Researcher: A leucine near the end of a helix sits at the centre of this site on coenzyme PQQ synthesis protein D (PqqD) from Actinomycetota. How does the 64-residue minibinder meet it?

Target: MAKASAVIKQSPEVISRAGPFGVVILAPRDIEPRLLEGSARLVWDLLSDWSTTENIAESLAELFGADHEVVARDVEMVINELIATEAIVVS

Starting binder: SSENYSPAEAVELVFRALYEKNRSESLKELVKELGKDEARRVFKFLIRNYGLEKYREEFEKALQ

This is the structural model for those sequences.
Amino acid sequence: MAKASAVIKQSPEVISRAGPFGVVILAPRDIEPRLLEGSARLVWDLLSDWSTTENIAESLAELFGADHEVVARDVEMVINELIATEAIVVS
Amino acid sequence: SSENYSPAEAVELVFRALYEKNRSESLKELVKELGKDEARRVFKFLIRNYGLEKYREEFEKALQ
């Protein structure tokens, strides 16, 4: 489990294809692709470079004009799901 | 704004507008639909996080 300050990034092993609706990813241990839409797509895009859950939450809270704590919780949920499927790596 | 668009949807719509033949008009229409406050937040987000600095002037014109 990554801490909020852990540095994370899209795994180089993920195969992905972006489209106007979202991004489809296939993690190396998955047999079926997943579609990332909405805020999950944005979280994924922000992990194209090394980042932290905290930095991602700050960026999305600014975008949404929303409370940082609420956004941070949603970002953490998405990050935990991506970790569980090994779609992202921890430094 | 009268927003049937989430911020994530707004990001996607800006990407589409940038590929339109008449980009200036597409961006102006989108700002009208999003409202200036939301559009400004989306444009700032895109410049900061997607490397779209080269479109800054077009974004500002659309906000006028």

Modeller: That is target Leu63, surrounded by binder Pro7 from helix 1 and Arg41, Val42 and Phe45 from helix 3. All structures and effects on binding here are computed, not measured.

Researcher: What does p.Arg41Leu + p.Phe45Tyr do?

Modeller: Predicted affinity decreases. In the baseline, binder Arg41 hydrogen-bonds to the backbone of target Leu63, while Phe45 nestles among target Leu46, Ser59, Leu60 and Leu63. The mutant cannot be placed reliably, but losing that bond or burying a hydroxyl could hurt.

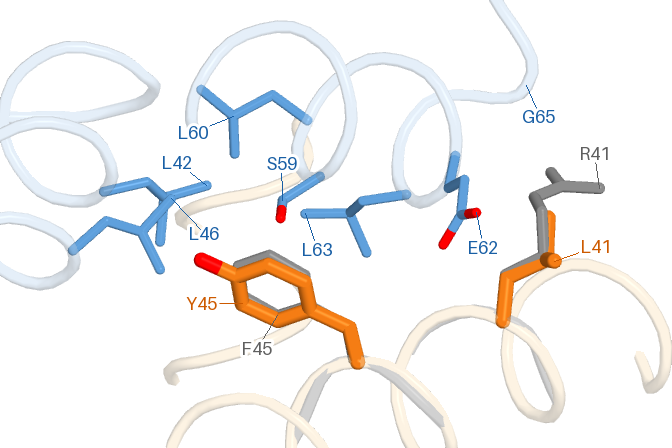
Substitutions p.Arg41Leu + p.Phe45Tyr are overlaid on the baseline pose near target Leu46 and Leu63, with old side chains gray, new ones orange and target residues blue. Dashes in these pictures mark polar contacts in a single prediction; the text follows the consensus of the predictions, so the two can differ.

Researcher: And p.Glu12Asp + p.Arg16Ile, in helix 1?

Modeller: Predicted affinity increases greatly, making this the baseline. The shorter Asp12 keeps the salt bridge to target Arg41 and touches target Phe21 instead of Pro20. Arg16 only grazes Pro20, and Ile16 has no lasting contact. Binder Lys44 also gains a salt bridge to target Glu62. Neither substitution can be credited alone.

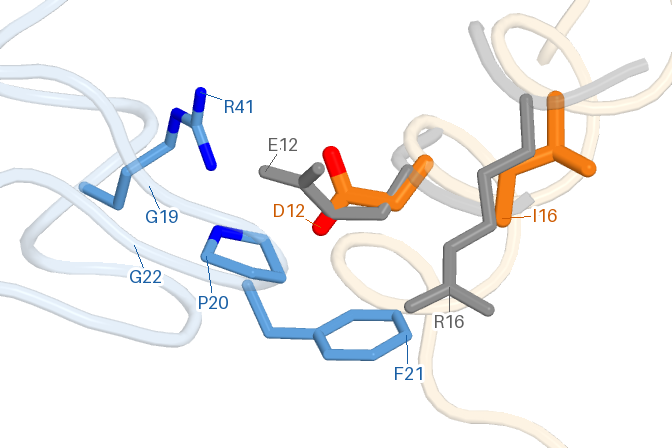
Substitutions p.Glu12Asp + p.Arg16Ile appear beside target Pro20, Phe21 and Arg41.

Researcher: What about p.Asp12Ser + p.Tyr50Arg?

Modeller: The pair is expected to reduce affinity sharply, and no dependable binding arrangement emerges. Serine lacks the charge that pairs with target Arg41, while arginine replaces a loop tyrosine that leans against and hydrogen-bonds to target Asp45. Either change could be responsible.

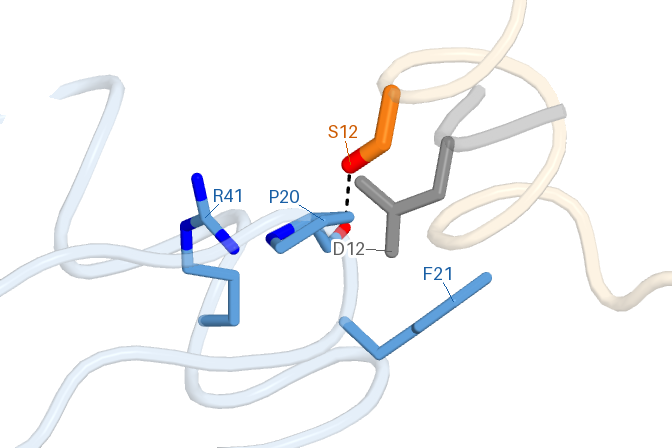
Substitution p.Asp12Ser is shown with target Pro20, Phe21 and Arg41.

Researcher: How does p.Phe45Met + p.Arg48Ile fare?

Modeller: Predicted affinity decreases steeply, with the mutant's placement uncertain. Flexible methionine may fill the target's leucine patch less well than a flat ring, and isoleucine cannot reproduce Arg48's salt bridge to target Glu62.

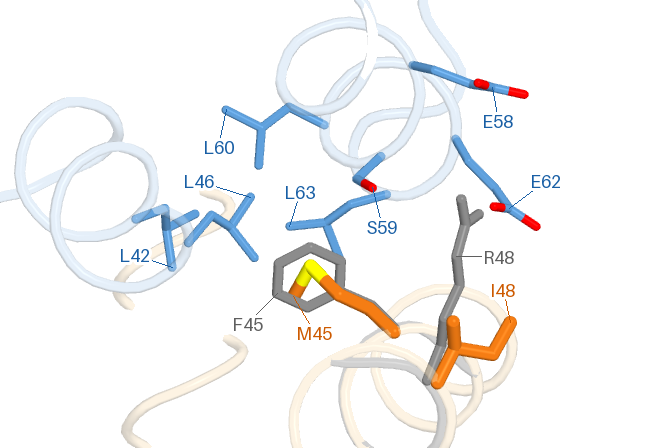
Substitutions p.Phe45Met + p.Arg48Ile are overlaid on the baseline pose near target Leu46, Glu62 and Leu63.

Researcher: And p.Asp12Val + p.Phe45Leu?

Modeller: This mutant is expected to reduce affinity greatly. Without a trustworthy model of the complex, I can only infer why: valine cannot form a salt bridge with target Arg41, and leucine offers the target's leucines less surface than phenylalanine.

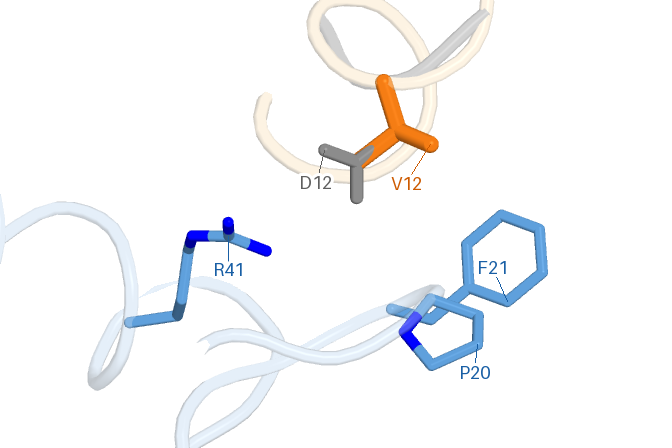
Substitution p.Asp12Val is overlaid on the baseline pose by target Phe21 and Arg41.

Researcher: What happens with p.Phe15Leu + p.Tyr19Glu + p.Ser26Lys?

Modeller: Predicted affinity increases, and all three join the baseline. Positions 15 and 19 in helix 1 and 26 in helix 2 make no persistent target contact before or after, so contacts do not explain the gain.

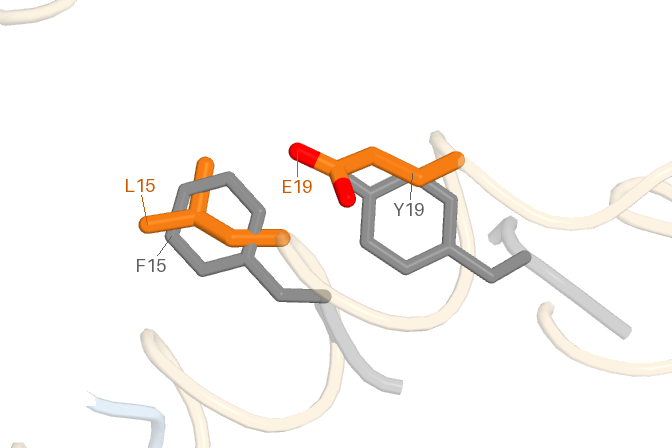
Substitutions p.Phe15Leu + p.Tyr19Glu are shown with no target residue close enough to draw.

Researcher: What of p.Ala8Ser + p.Lys44Ile + p.Asn49Ile?

Modeller: Predicted affinity decreases sharply, and the binding geometry is unresolved. In the baseline, Ala8 fits against target Gly38 and Leu42, Lys44 pairs with target Glu62, and Asn49 touches target Leu46 and hydrogen-bonds to Ser59. Serine may be too polar for its spot, and isoleucine side chains can supply neither polar interaction.

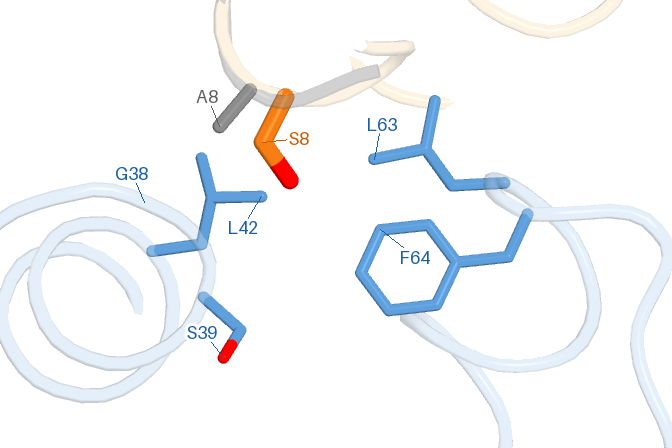
Substitution p.Ala8Ser is overlaid on the baseline pose near target Gly38 and Leu42.

Researcher: And p.Val11Met + p.Phe45Val?

Modeller: Together they are expected to reduce affinity greatly, leaving no reliable placement. Val11, in helix 1, lies against target Leu42 and Leu63, where methionine may be too long. Valine at 45 probably leaves much of the ring's space empty, and it favors helices less.

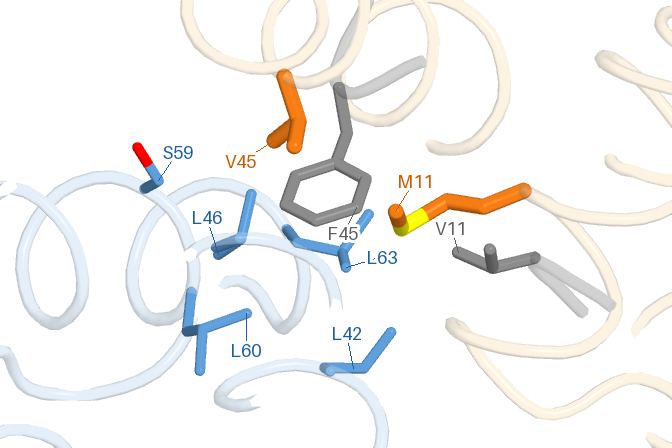
Substitutions p.Val11Met + p.Phe45Val appear with target Leu42, Leu46, Leu60 and Leu63.

Researcher: How about p.Asp12Glu + p.Val42Glu?

Modeller: Predicted affinity decreases. Glu12 keeps the bridge to target Arg41 and touches Phe21. Glu42 still meets target Leu63, but binder Arg41 loses its hydrogen bond to that residue's backbone. A charge against leucine is plausibly costly, though the longer acid at 12 may contribute.

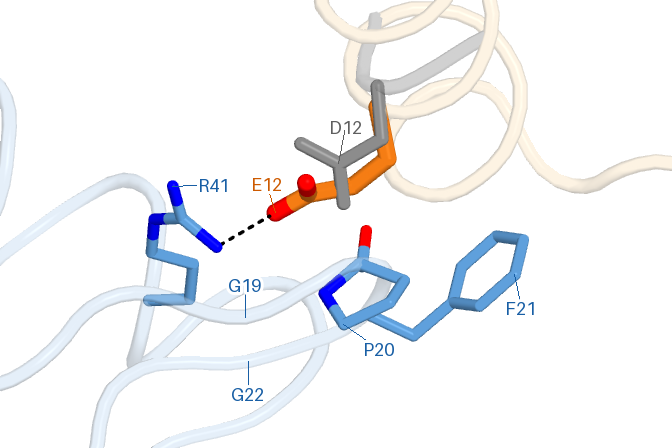
Substitution p.Asp12Glu is drawn beside target Phe21 and Arg41.

Researcher: What does p.Pro7Leu + p.Ala8Leu do?

Modeller: It is expected to reduce affinity substantially. Pro7 touches target Leu63 and Phe64, whereas Leu7 keeps only Phe64. Leu8 adds target Phe64 to alanine's contacts, but binder Val42 loses target Leu63. The extra bulk may prop the surfaces apart.

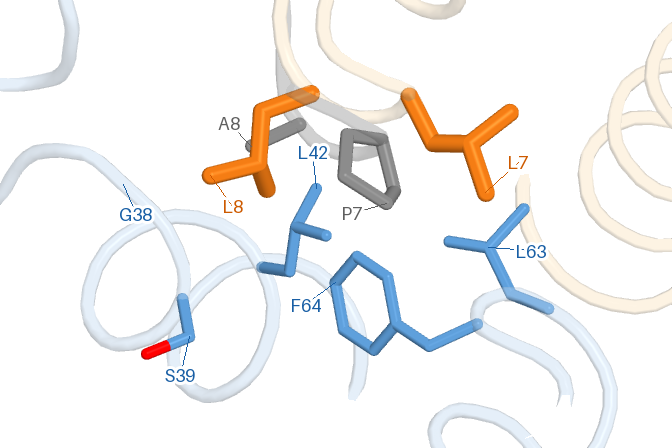
Substitutions p.Pro7Leu + p.Ala8Leu appear with target Gly38, Leu42, Leu63 and Phe64.

Researcher: And p.Leu13Tyr + p.Arg48Phe?

Modeller: Predicted affinity decreases steeply. In the baseline, Leu13 in helix 1 rests against target Phe21, and Arg48 pairs with target Glu62. Neither aromatic replacement holds a contact, so the cost probably reflects one or both losses.

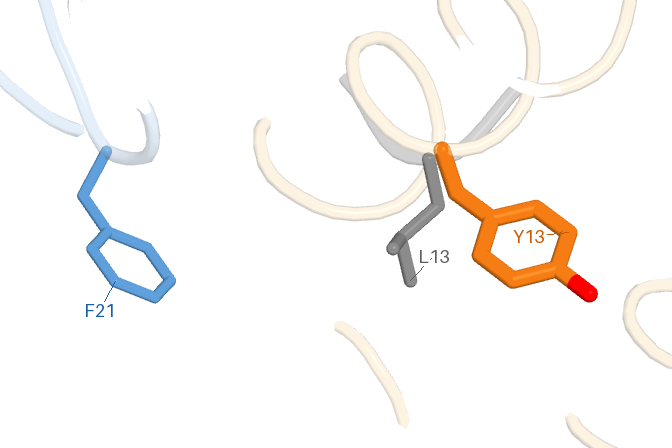
Substitution p.Leu13Tyr is shown with target Phe21.

Researcher: What about p.Glu20Ser + p.Lys44Arg?

Modeller: Predicted affinity is essentially unchanged, so the baseline stays. Loop position 20 does not engage the target with either residue. Arg44 loses lysine's packing and salt bridge with target Glu62, suggesting that bridge is dispensable, perhaps because binder Arg48 pairs with the same acid.

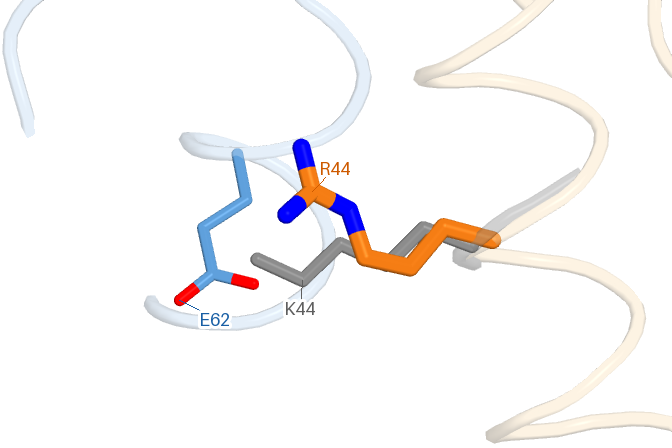
Substitution p.Lys44Arg is shown with target Glu62.

Researcher: How does p.Val11Tyr + p.Asn49Tyr + p.Tyr50Arg fare?

Modeller: The trio is expected to reduce affinity, despite new polar contacts. Tyr11 hydrogen-bonds to target Asp45, Arg50 forms a salt bridge with it, and Tyr49 hydrogen-bonds to target Glu62 rather than Ser59. However, position 49 leaves target Leu46, positions 11 and 42 leave target Leu63, and binder Arg41 loses its hydrogen bond. Those central losses seem to outweigh the gains.

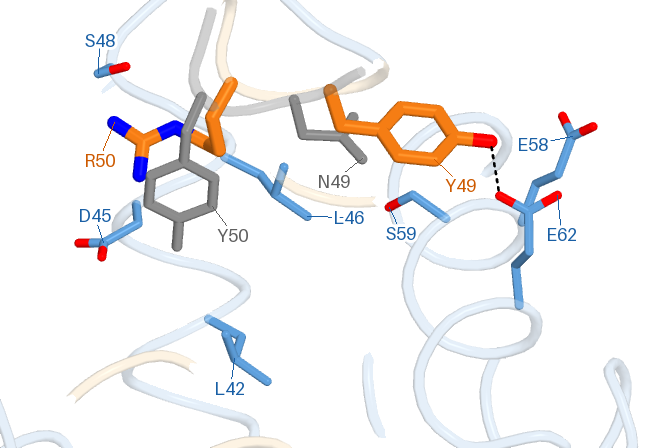
Substitutions p.Asn49Tyr + p.Tyr50Arg appear with target Asp45, Leu46, Ser59 and Glu62.

Researcher: And p.Arg41Met + p.Val42Trp?

Modeller: Predicted affinity decreases greatly, with no credible bound arrangement. Both original residues engage target Leu63. Methionine cannot donate arginine's hydrogen bond, and tryptophan is probably too large for valine's space.

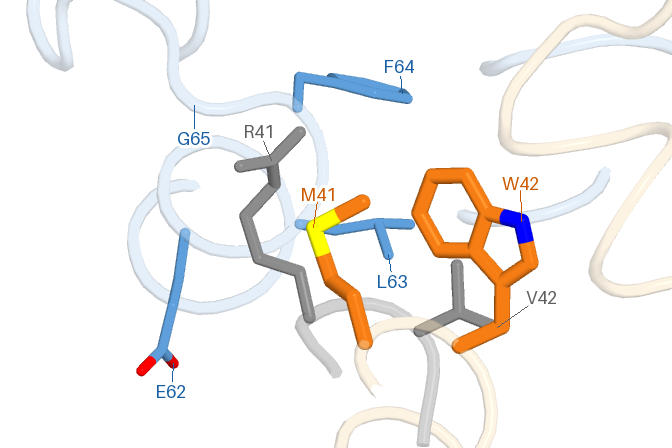
Substitutions p.Arg41Met + p.Val42Trp are drawn near target Leu63, Phe64 and Gly65.

Researcher: What happens with p.Ala10Gly + p.Asp37Glu?

Modeller: This mutant is expected to enhance affinity and becomes the baseline. Neither position, in helices 1 and 3 respectively, holds a target contact before or after. Binder Ile16 now reaches target Phe21, which might reflect a small shift of helix 1, but the cause is unclear.

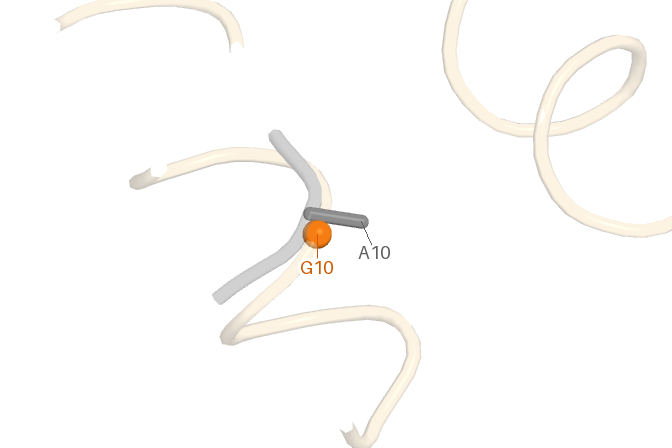
Substitution p.Ala10Gly is shown with no target residue near enough to draw.

Researcher: And p.Leu18Val + p.Glu29Lys?

Modeller: Predicted affinity stays about level, and neither substitution is kept. That fits these positions in helices 1 and 2, where old and new residues alike lack sustained target contact.

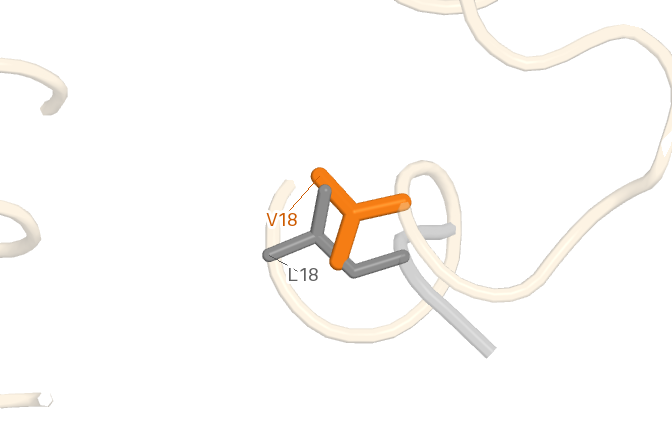
Substitution p.Leu18Val appears with no target residue within drawing range.

Researcher: Which design is best overall?

Modeller: The one carrying p.Ala10Gly + p.Glu12Asp + p.Phe15Leu + p.Arg16Ile + p.Tyr19Glu + p.Ser26Lys + p.Asp37Glu. Its predicted affinity is far above the starting binder's, and its interface is confidently modelled.

Final binder: SSENYSPAEGVDLVLIALEEKNRSEKLKELVKELGKEEARRVFKFLIRNYGLEKYREEFEKALQ

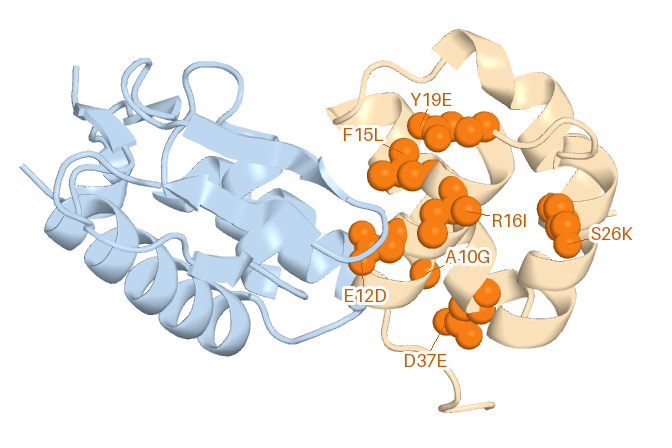
The whole final complex shows the target in pale blue and the binder in pale orange, with side chains that differ from the start as orange spheres.

Researcher: So what does this target want from a binder?

Modeller: The predictions favor close hydrophobic coverage of target Leu63 and its neighbouring leucines, using binder Phe45 and the compact Pro7, Ala8, Val11 and Val42. Binder Leu13 and Ile16 add nonpolar contact with target Phe21.

Around that core, they favor an acid at binder position 12, aspartate in the best design, facing target Arg41. Binder Arg41, Asn49 and Tyr50 supply hydrogen bonds to the target's Leu63 backbone, Ser59 and Asp45 respectively, and binder Arg48 complements target Glu62.

Because the substitutions come in groups, each preference remains an inference. Still, the predictions argue against replacing Phe45, enlarging binder positions 7, 8, 11 or 42, charging position 42, neutralizing 12 or 48, or trading contact with target Leu63 for polar bonds at the rim.